User: How does the starting nanobody sit on its target, a nuclear transport factor 2 family protein from Actinomycetes?

Target: MKGASPPTSAASQHLLGNHRVEVSGDRARSLTYARVHHQGAGPFAGRSYECLGEYDDHWARTPAGWLLTSRVFAMTMSIGDVGVLQPG

Starting nanobody: QVQLVESGGGSVQAGGSLRLSCAASGKTSRIFVMGWFRQAPGKEREGVAALNSVIGGTYYADSVKGRFTVSLDNAKNTVYLQMNSLKPEDTALYYCAAGGFPFSPRLRELEVAYWGQGTQVTVSA

Predicted starting complex, target first:
């Protein structure tokens, strides 16, 4: 098997918390803290990038259940080397 | 408050070119990707092209690859769509859109934080 250039990111994880939910009839809004970690790979091995912020989500009730209709990410801070996010 | 203002729409014959502009007023921690959607009469709105200003990646719908080019002027906070080799099926109301995530060049409709009001593009046979 021939080697290929590795991507700049090997793995990522989303950590969510502090859910706040408002429901009004068939609509809902939730605010959720997110900490998104990206672990570097290839030329970025040993480096990482984290973006921290909040998902501002809107939902609609449907016969099949609640459907996400909007998701906006508001970043509050970032840590590390943004180069980890570059496409390989 | 962010406002997106599109310009550059109009009418051209098939094979022609147009360049759309979208200036963003104001800044926010919610804009990572800027791009364009379009909606033809009787059709659903579809993503056309997008550019992630954090990582520099681009996205193009298959129907416009090789003909359309998205670019960004950071100093003016303005995204452009150069549309070449236009076809009648490119006729639509074109919307500037902004939002997304810092880690993805694609801007899906549900991830849009701010919409422009749209600029009409009409391509006659």
């Amino acid at each position: 098997m021939k080697g290929a250039s590795p991507p700049t990111s090997a793995a990522s994880q989303h950590l969510l918390g502090n859910h706040r939910v408002e429901v009004s009839g068939d609509r809902a809004r939730s605010l959720t803290y997110a900490r998104v970690h990206h672990q570097g790979a290839g030329p970025f091995a040993g480096r990482s990038y984290e973006c921290l912020g909040e998902y501002d989500d809107h939902w609609a009730r449907t016969p099949a259940g609640w459907l996400l209709t909007s998701r906006v990410f508001a970043m509050t801070m970032s840590i590390g080397d943004v180069g980890v996010l570059q496409p390989g | 408050q962010v406002q997106l203002v599109e310009s550059g729409g109009g009418s051209v014959q098939a094979g022609g070119s147009l360049r759309l502009s979208c200036a963003a007023s104001g800044k926010t921690s919610r804009i990572f990707v800027m791009g364009w959607f379009r909606q033809a009469p009787g059709k659903e709105r579809e993503g056309v092209a997008a550019l992630n200003s954090v990582i520099g990646g681009t996205y193009y719908a298959d129907s416009v690859k090789g003909r359309f080019t998205v670019s960004l002027d950071n100093a003016k906070n303005t995204v452009y769509l150069q549309m070449n080799s236009l076809k009648p099926e490119d006729t639509a109301l074109y919307y500037c859109a902004a939002g997304g995530f810092p880690f993805s060049p694609r801007l899906r409709e549900l991830e849009v934080a701010y919409w422009g009001q749209g600029t009409q593009v009409t391509v006659s046979a």

Model: Every structure and outcome here is computed, not measured. Numbering is sequential along each chain, not antibody-specific.

The binder lies mainly across the target's strands. In its CDR1, Ser29, Arg30 and Phe32 cover target residues Val72 to Met75. In CDR3, Phe101, Pro102 and Phe103 fill a largely hydrophobic patch including the target's Val36, Cys51 and Phe73, while Leu110 forms a backbone hydrogen bond with target Arg71. Ile55 in CDR2 meets the target's helical Leu85.

User: Does G100R make this a weaker binder?

Model: Yes, far weaker by prediction. Gly100 in CDR3 only grazes target Phe73, and with arginine no reliable complex emerges. The loop may need glycine's smallness or flexibility.

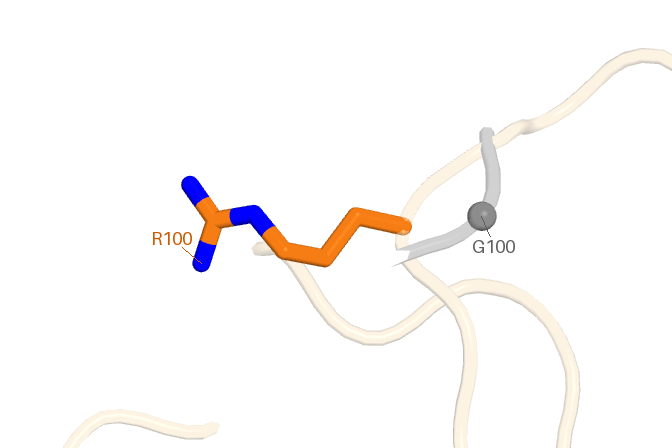
G100R, with the old side chain gray and the new orange; target residues, blue in these close-ups, are too distant to appear here. Here and below, any dashes link polar atoms that lie close in one sampled model; a bond that most other predictions lack is treated as absent in the text.

User: Does P102Q push affinity up or down?

Model: Sharply down, in the prediction. Pro102 rests against the target's Cys51 and Phe73, and the glutamine candidate has no dependable placement. Proline probably braces the loop while offering a compact, nonpolar surface.

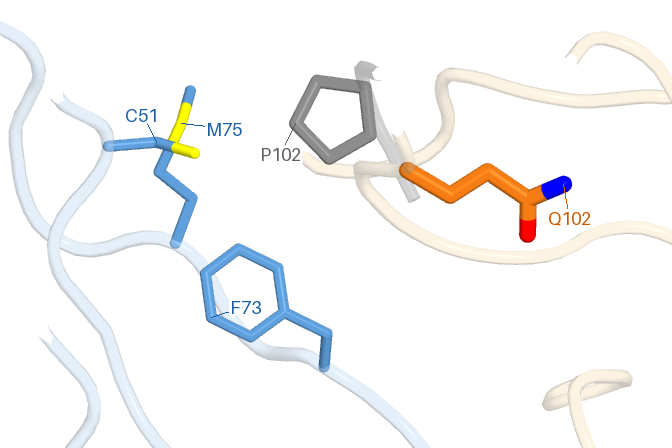
P102Q laid onto the earlier pose, with target Cys51, Phe73 and Met75.

User: Could S29Y, R30Y and F32L together give a tighter hold?

Model: No, a much looser hold is predicted. Tyr29 loses serine's hydrogen bonds to target Met75, and Tyr30 gives up arginine's contacts with Val72 and Ala74. Leu32 still meets target Phe73 and Met75, and Leu110 gains target Ser70. CDR1 seems less anchored, though no single mutation can be blamed.

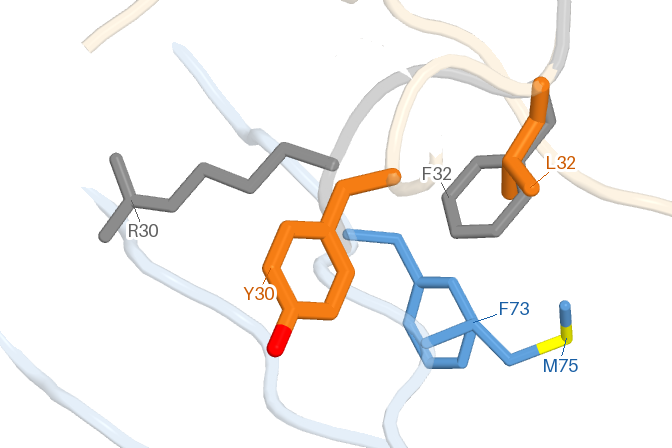
R30Y and F32L near target Phe73 and Met75, with the old binder laid onto the new pose.

User: Evaluate R30Y alone against the current lead.

Model: It probably underperforms. Arg30 lies along target Val72 and Ala74, whereas tyrosine only brushes Phe73 and Met75. Ser29 also loses its backbone-to-backbone bond with target Met75, suggesting that the rigid ring unsettles the loop.

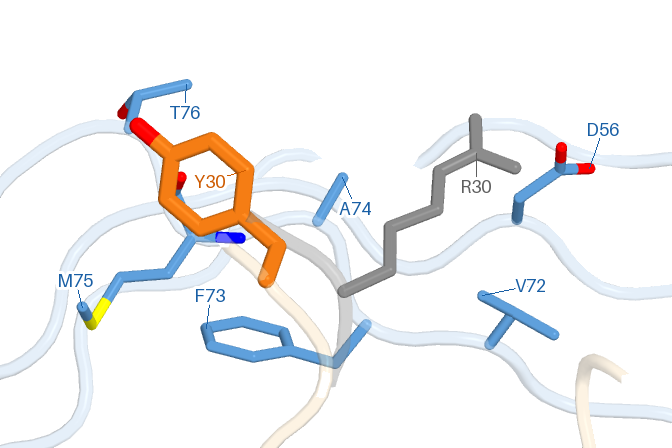
R30Y beside target Asp56 and Val72 through Thr76.

User: Does A113Y improve binding?

Model: No, predicted binding is much worse. Ala113 in CDR3 touches target Val72, and with tyrosine the docking becomes uncertain. A methyl group may fit where a ring cannot.

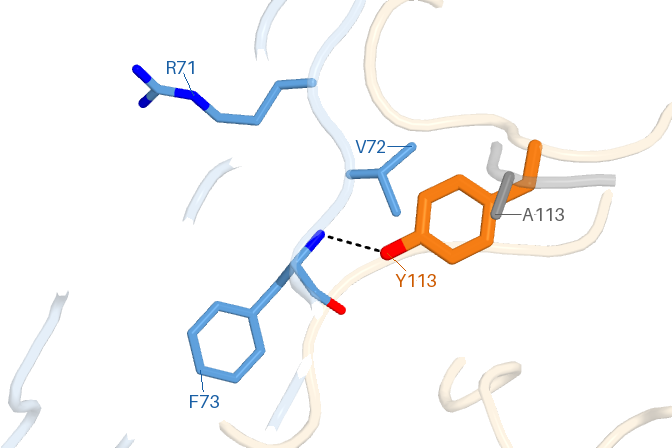
A113Y with target Arg71, Val72 and Phe73.

User: Can I55F, F103M and L110W together be regarded as beneficial?

Model: Yes, they are predicted to help, and this candidate becomes the current lead. Phe55 keeps target Leu85 and adds a hydrogen bond involving the backbone to Gln86. Flexible Met103 keeps target Val36, His38 and Leu85, trading Cys51 for Tyr49 and Glu50. Trp110 retains the backbone bond while leaning against target Leu68 and Arg71. Phe101 also exchanges target Arg71 for Val36 and Cys51. The patch may be better filled, but the credit belongs to the set.

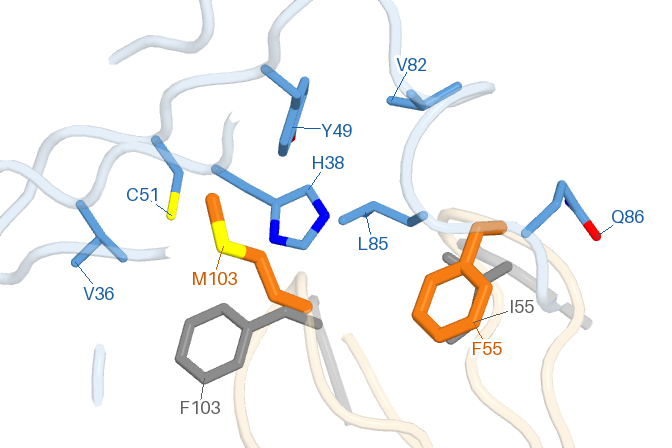
F103M and I55F among target Val36, His38, Tyr49, Cys51, Val82, Leu85 and Gln86.

User: Would G100V weaken the new lead?

Model: Yes, greatly, according to the prediction. Glycine's faint contact with target Phe73 gives way to an unresolved binding position. Since valine and arginine both fare badly, the issue is probably space or backbone shape more than charge.

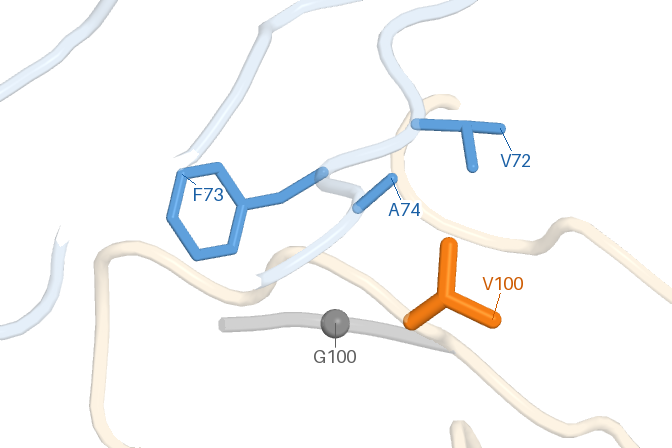
G100V laid onto the earlier pose, with target Val72, Phe73 and Ala74.

User: Which way do F32R, V54L and W110Y move affinity?

Model: Predicted affinity falls steeply, and no trustworthy arrangement remains. In the lead, Phe32 covers target Phe73 and Met75, Val54 in CDR2 skims Tyr49 and Val82, and Trp110 holds Arg71. Placing a charge against nonpolar residues could be costly, but these mutations are not separated.

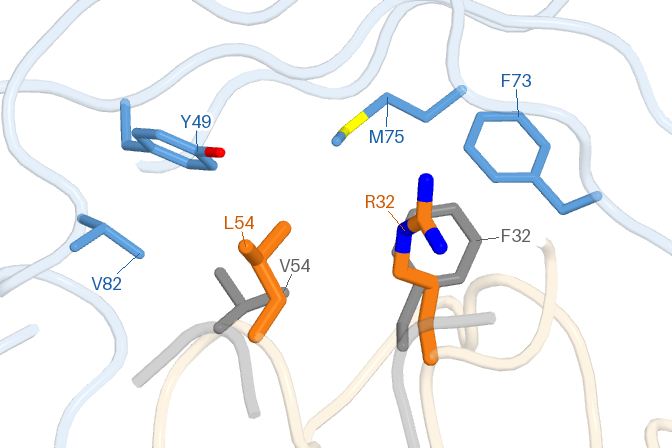
F32R and V54L with target Tyr49, Phe73, Met75 and Val82.

User: Could S29N tighten the hold?

Model: Yes, a tighter hold is predicted, making this the current lead. Ser29 at this stage offers only its backbone bond to target Met75. Asn29 keeps that, adds a hydrogen bond to the Met75 backbone, and nestles against Ala74 and Met75. Its amide seems well suited to an exposed strand edge.

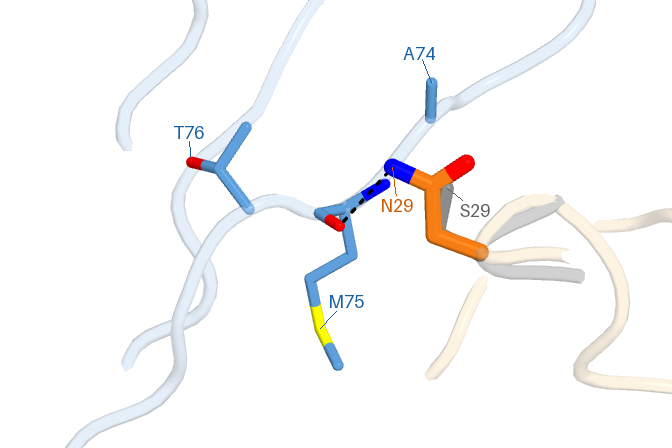
S29N beside target Ala74, Met75 and Thr76.

User: How does F101W compare with the current lead?

Model: It probably does worse. Phe101 meets target Val36, Cys51, Tyr55 and Phe73. Tryptophan loses Cys51, and Met103 loses target Glu50, so the larger ring may shift the loop.

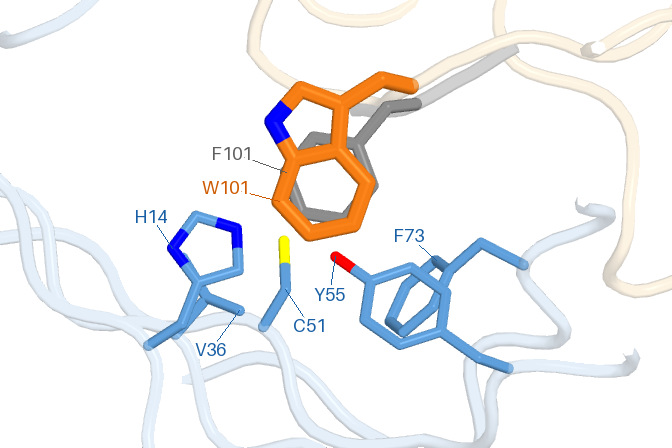
F101W among target His14, Val36, Cys51, Tyr55 and Phe73.

User: Is binding improved by E111N?

Model: No, it is predicted to worsen. Glu111 in CDR3 hardly reaches target Arg71, while asparagine hydrogen-bonds to that residue's backbone. The contacts don't explain the decline, though losing a negative charge near arginine might.

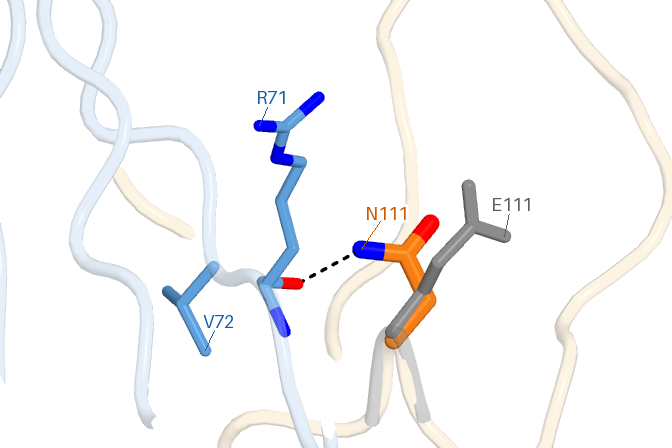
E111N near target Arg71 and Val72.

User: Are R30W, F101E and P102L beneficial together?

Model: No, they are predicted to be highly detrimental, leaving no convincing complex. They replace the arginine lying along target Val72 and Ala74, plus the ring and proline covering Cys51 and Phe73. Burying glutamate there is plausibly costly, but its share is unknown.

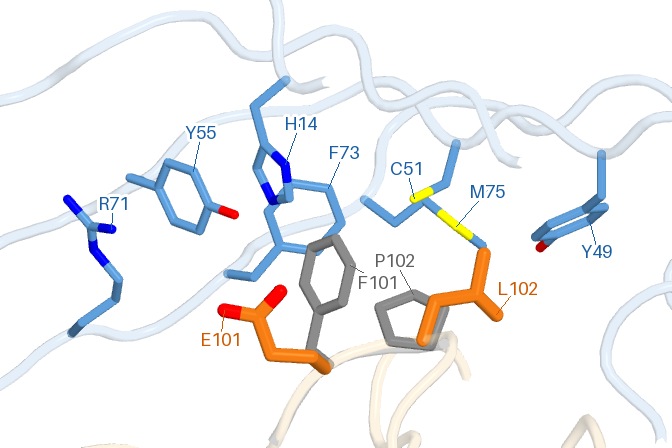
P102L and F101E laid onto the earlier pose, with target residues including Cys51, Tyr55 and Phe73.

User: Does P102F make a weaker binder?

Model: Yes, a far weaker one is predicted. Proline's fit against target Cys51 and Phe73 yields to an uncertain placement. Nonpolar phenylalanine fares badly just as polar glutamine does, which points to proline's size or backbone constraint.

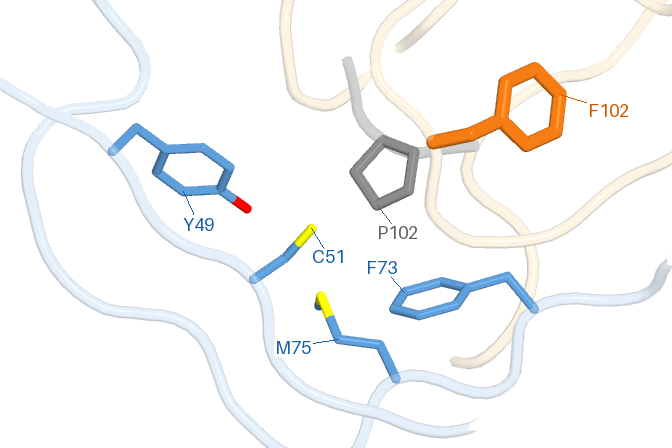
P102F laid onto the earlier pose, with target Tyr49, Cys51, Phe73 and Met75.

User: Does N29L send affinity up or down?

Model: Down, as modelled. Leucine keeps the backbone-to-backbone bond with target Met75 but loses asparagine's additional hydrogen bond and its fit against Ala74 and Met75. Pro102 gains target Met75, apparently without compensating. Similar size seems no substitute for the amide.

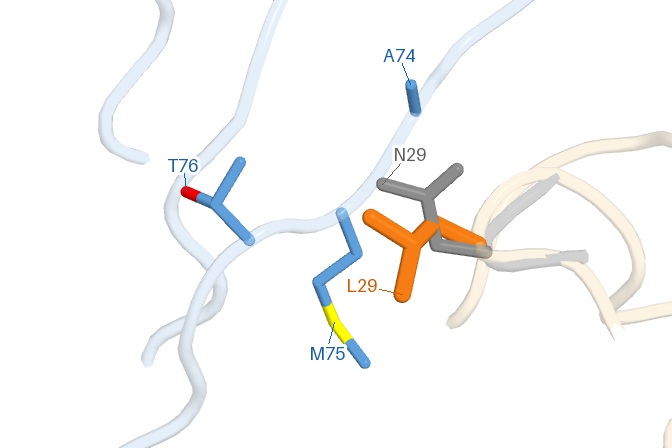
N29L beside target Ala74, Met75 and Thr76.

User: Might F101M, P102R and M103F grip more tightly?

Model: No, the predicted grip is far looser, with no credible docking. The whole CDR3 stretch covering target Val36, Cys51 and Phe73 changes at once. Losing proline is a plausible cause, given the other results at 102, but is not isolated here.

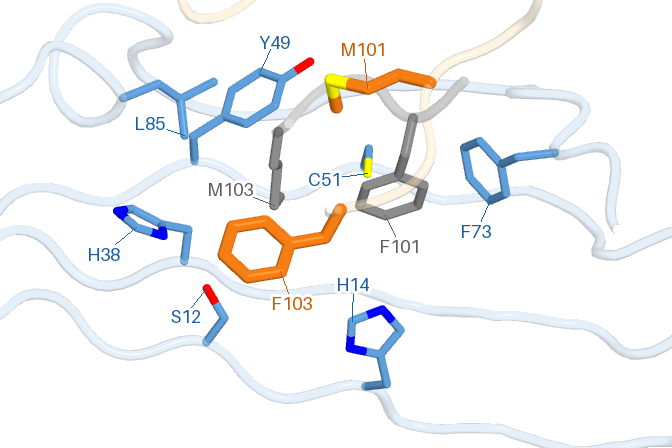
M103F and F101M laid onto the earlier pose, with target residues including His38, Tyr49, Cys51 and Phe73.

User: Assess F101L against the current lead.

Model: It probably falls short. Leucine keeps target Phe73 but loses Val36, Cys51 and Tyr55, and the binder's Val54 slips off target Val82. With tryptophan also worse, phenylalanine appears to have the best size and shape of the three.

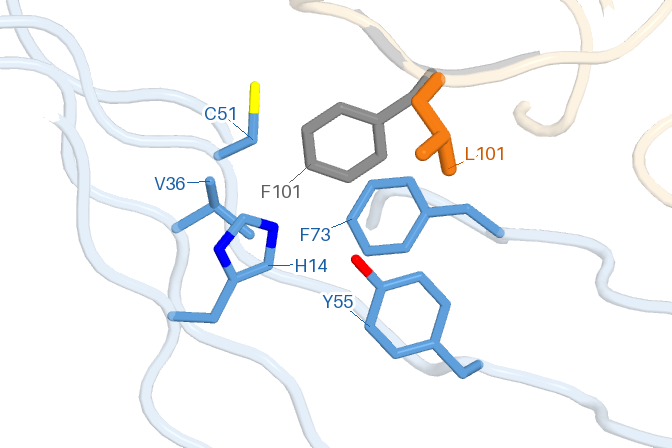
F101L among target His14, Val36, Cys51, Tyr55 and Phe73.

User: Does W110Y alone improve binding?

Model: No, it is predicted to be roughly neutral, so the lead stays. Both residues make the backbone bond with target Arg71. Tyrosine also touches Leu68 and Arg71, contacts that tryptophan no longer shows in this lead, without evident benefit. This suggests the earlier decline with F32R and V54L owed little to W110Y.

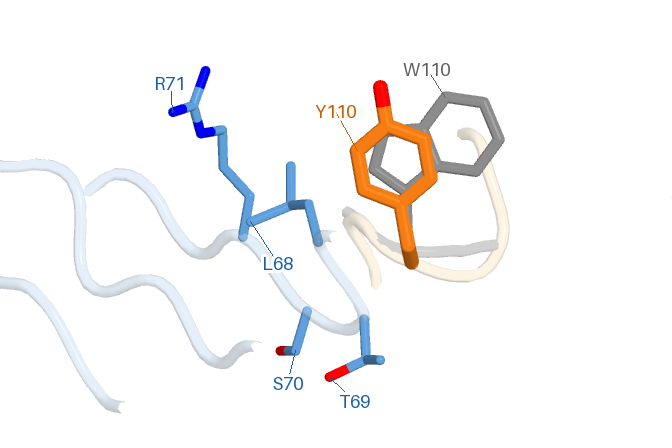
W110Y beside target Leu68, Thr69, Ser70 and Arg71.

User: Would N29V, F32L and W110T benefit engagement?

Model: No, the prediction is strongly detrimental, and the binder finds no well-defined position. The candidate removes the amide bonding to target Met75, the ring covering Phe73 and Met75, and the large side chain near Arg71. Their separate effects are unknown.

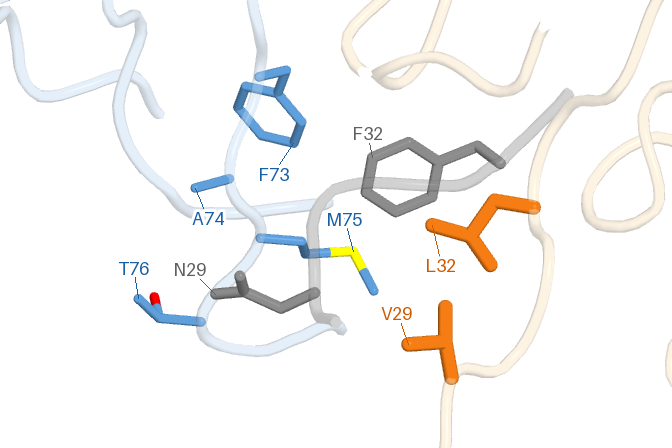
N29V and F32L laid onto the earlier pose, with target Phe73 through Thr76.

User: Which design is best overall?

Model: The one carrying S29N, I55F, F103M and L110W. It is predicted to bind better than the start, with moderate confidence in its interface.

Final design: QVQLVESGGGSVQAGGSLRLSCAASGKTNRIFVMGWFRQAPGKEREGVAALNSVFGGTYYADSVKGRFTVSLDNAKNTVYLQMNSLKPEDTALYYCAAGGFPMSPRLREWEVAYWGQGTQVTVSA

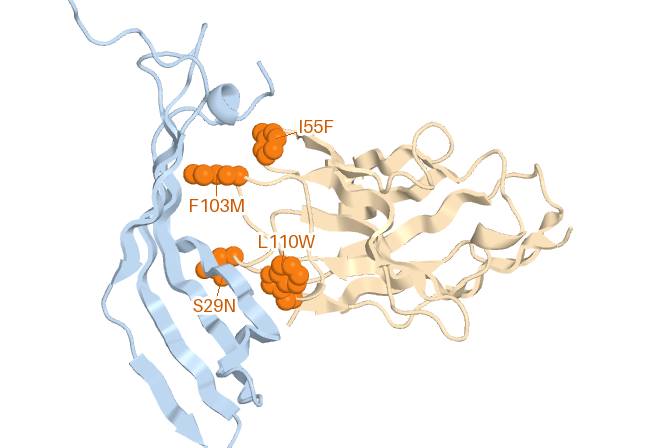
The final complex, with the target pale blue, the binder pale orange and the changed side chains as orange spheres.

User: What does this target want from a binder?

Model: The predictions favor a closely fitted, nonpolar CDR3 over the target's Val36, Cys51, Tyr55 and Phe73: phenylalanine at 101 and proline at 102, preceded by glycine at 100. Met103 and Phe55 extend the interface to target Leu85, though their benefit is seen only as a set with Trp110.

Along the target strand from Arg71 to Met75, they favor hydrogen bonds to the backbone, with asparagine at binder position 29 and either tryptophan or tyrosine at 110. Arg30 and the small Ala113 cover target Val72, and Glu111 is preferred to asparagine. Phe32 covers target Phe73 and Met75, although it is never changed alone.

They disfavor replacing Gly100 or Pro102, putting tyrosine at 30 or 113, making 101 larger or smaller, and swapping the amide at 29 for leucine.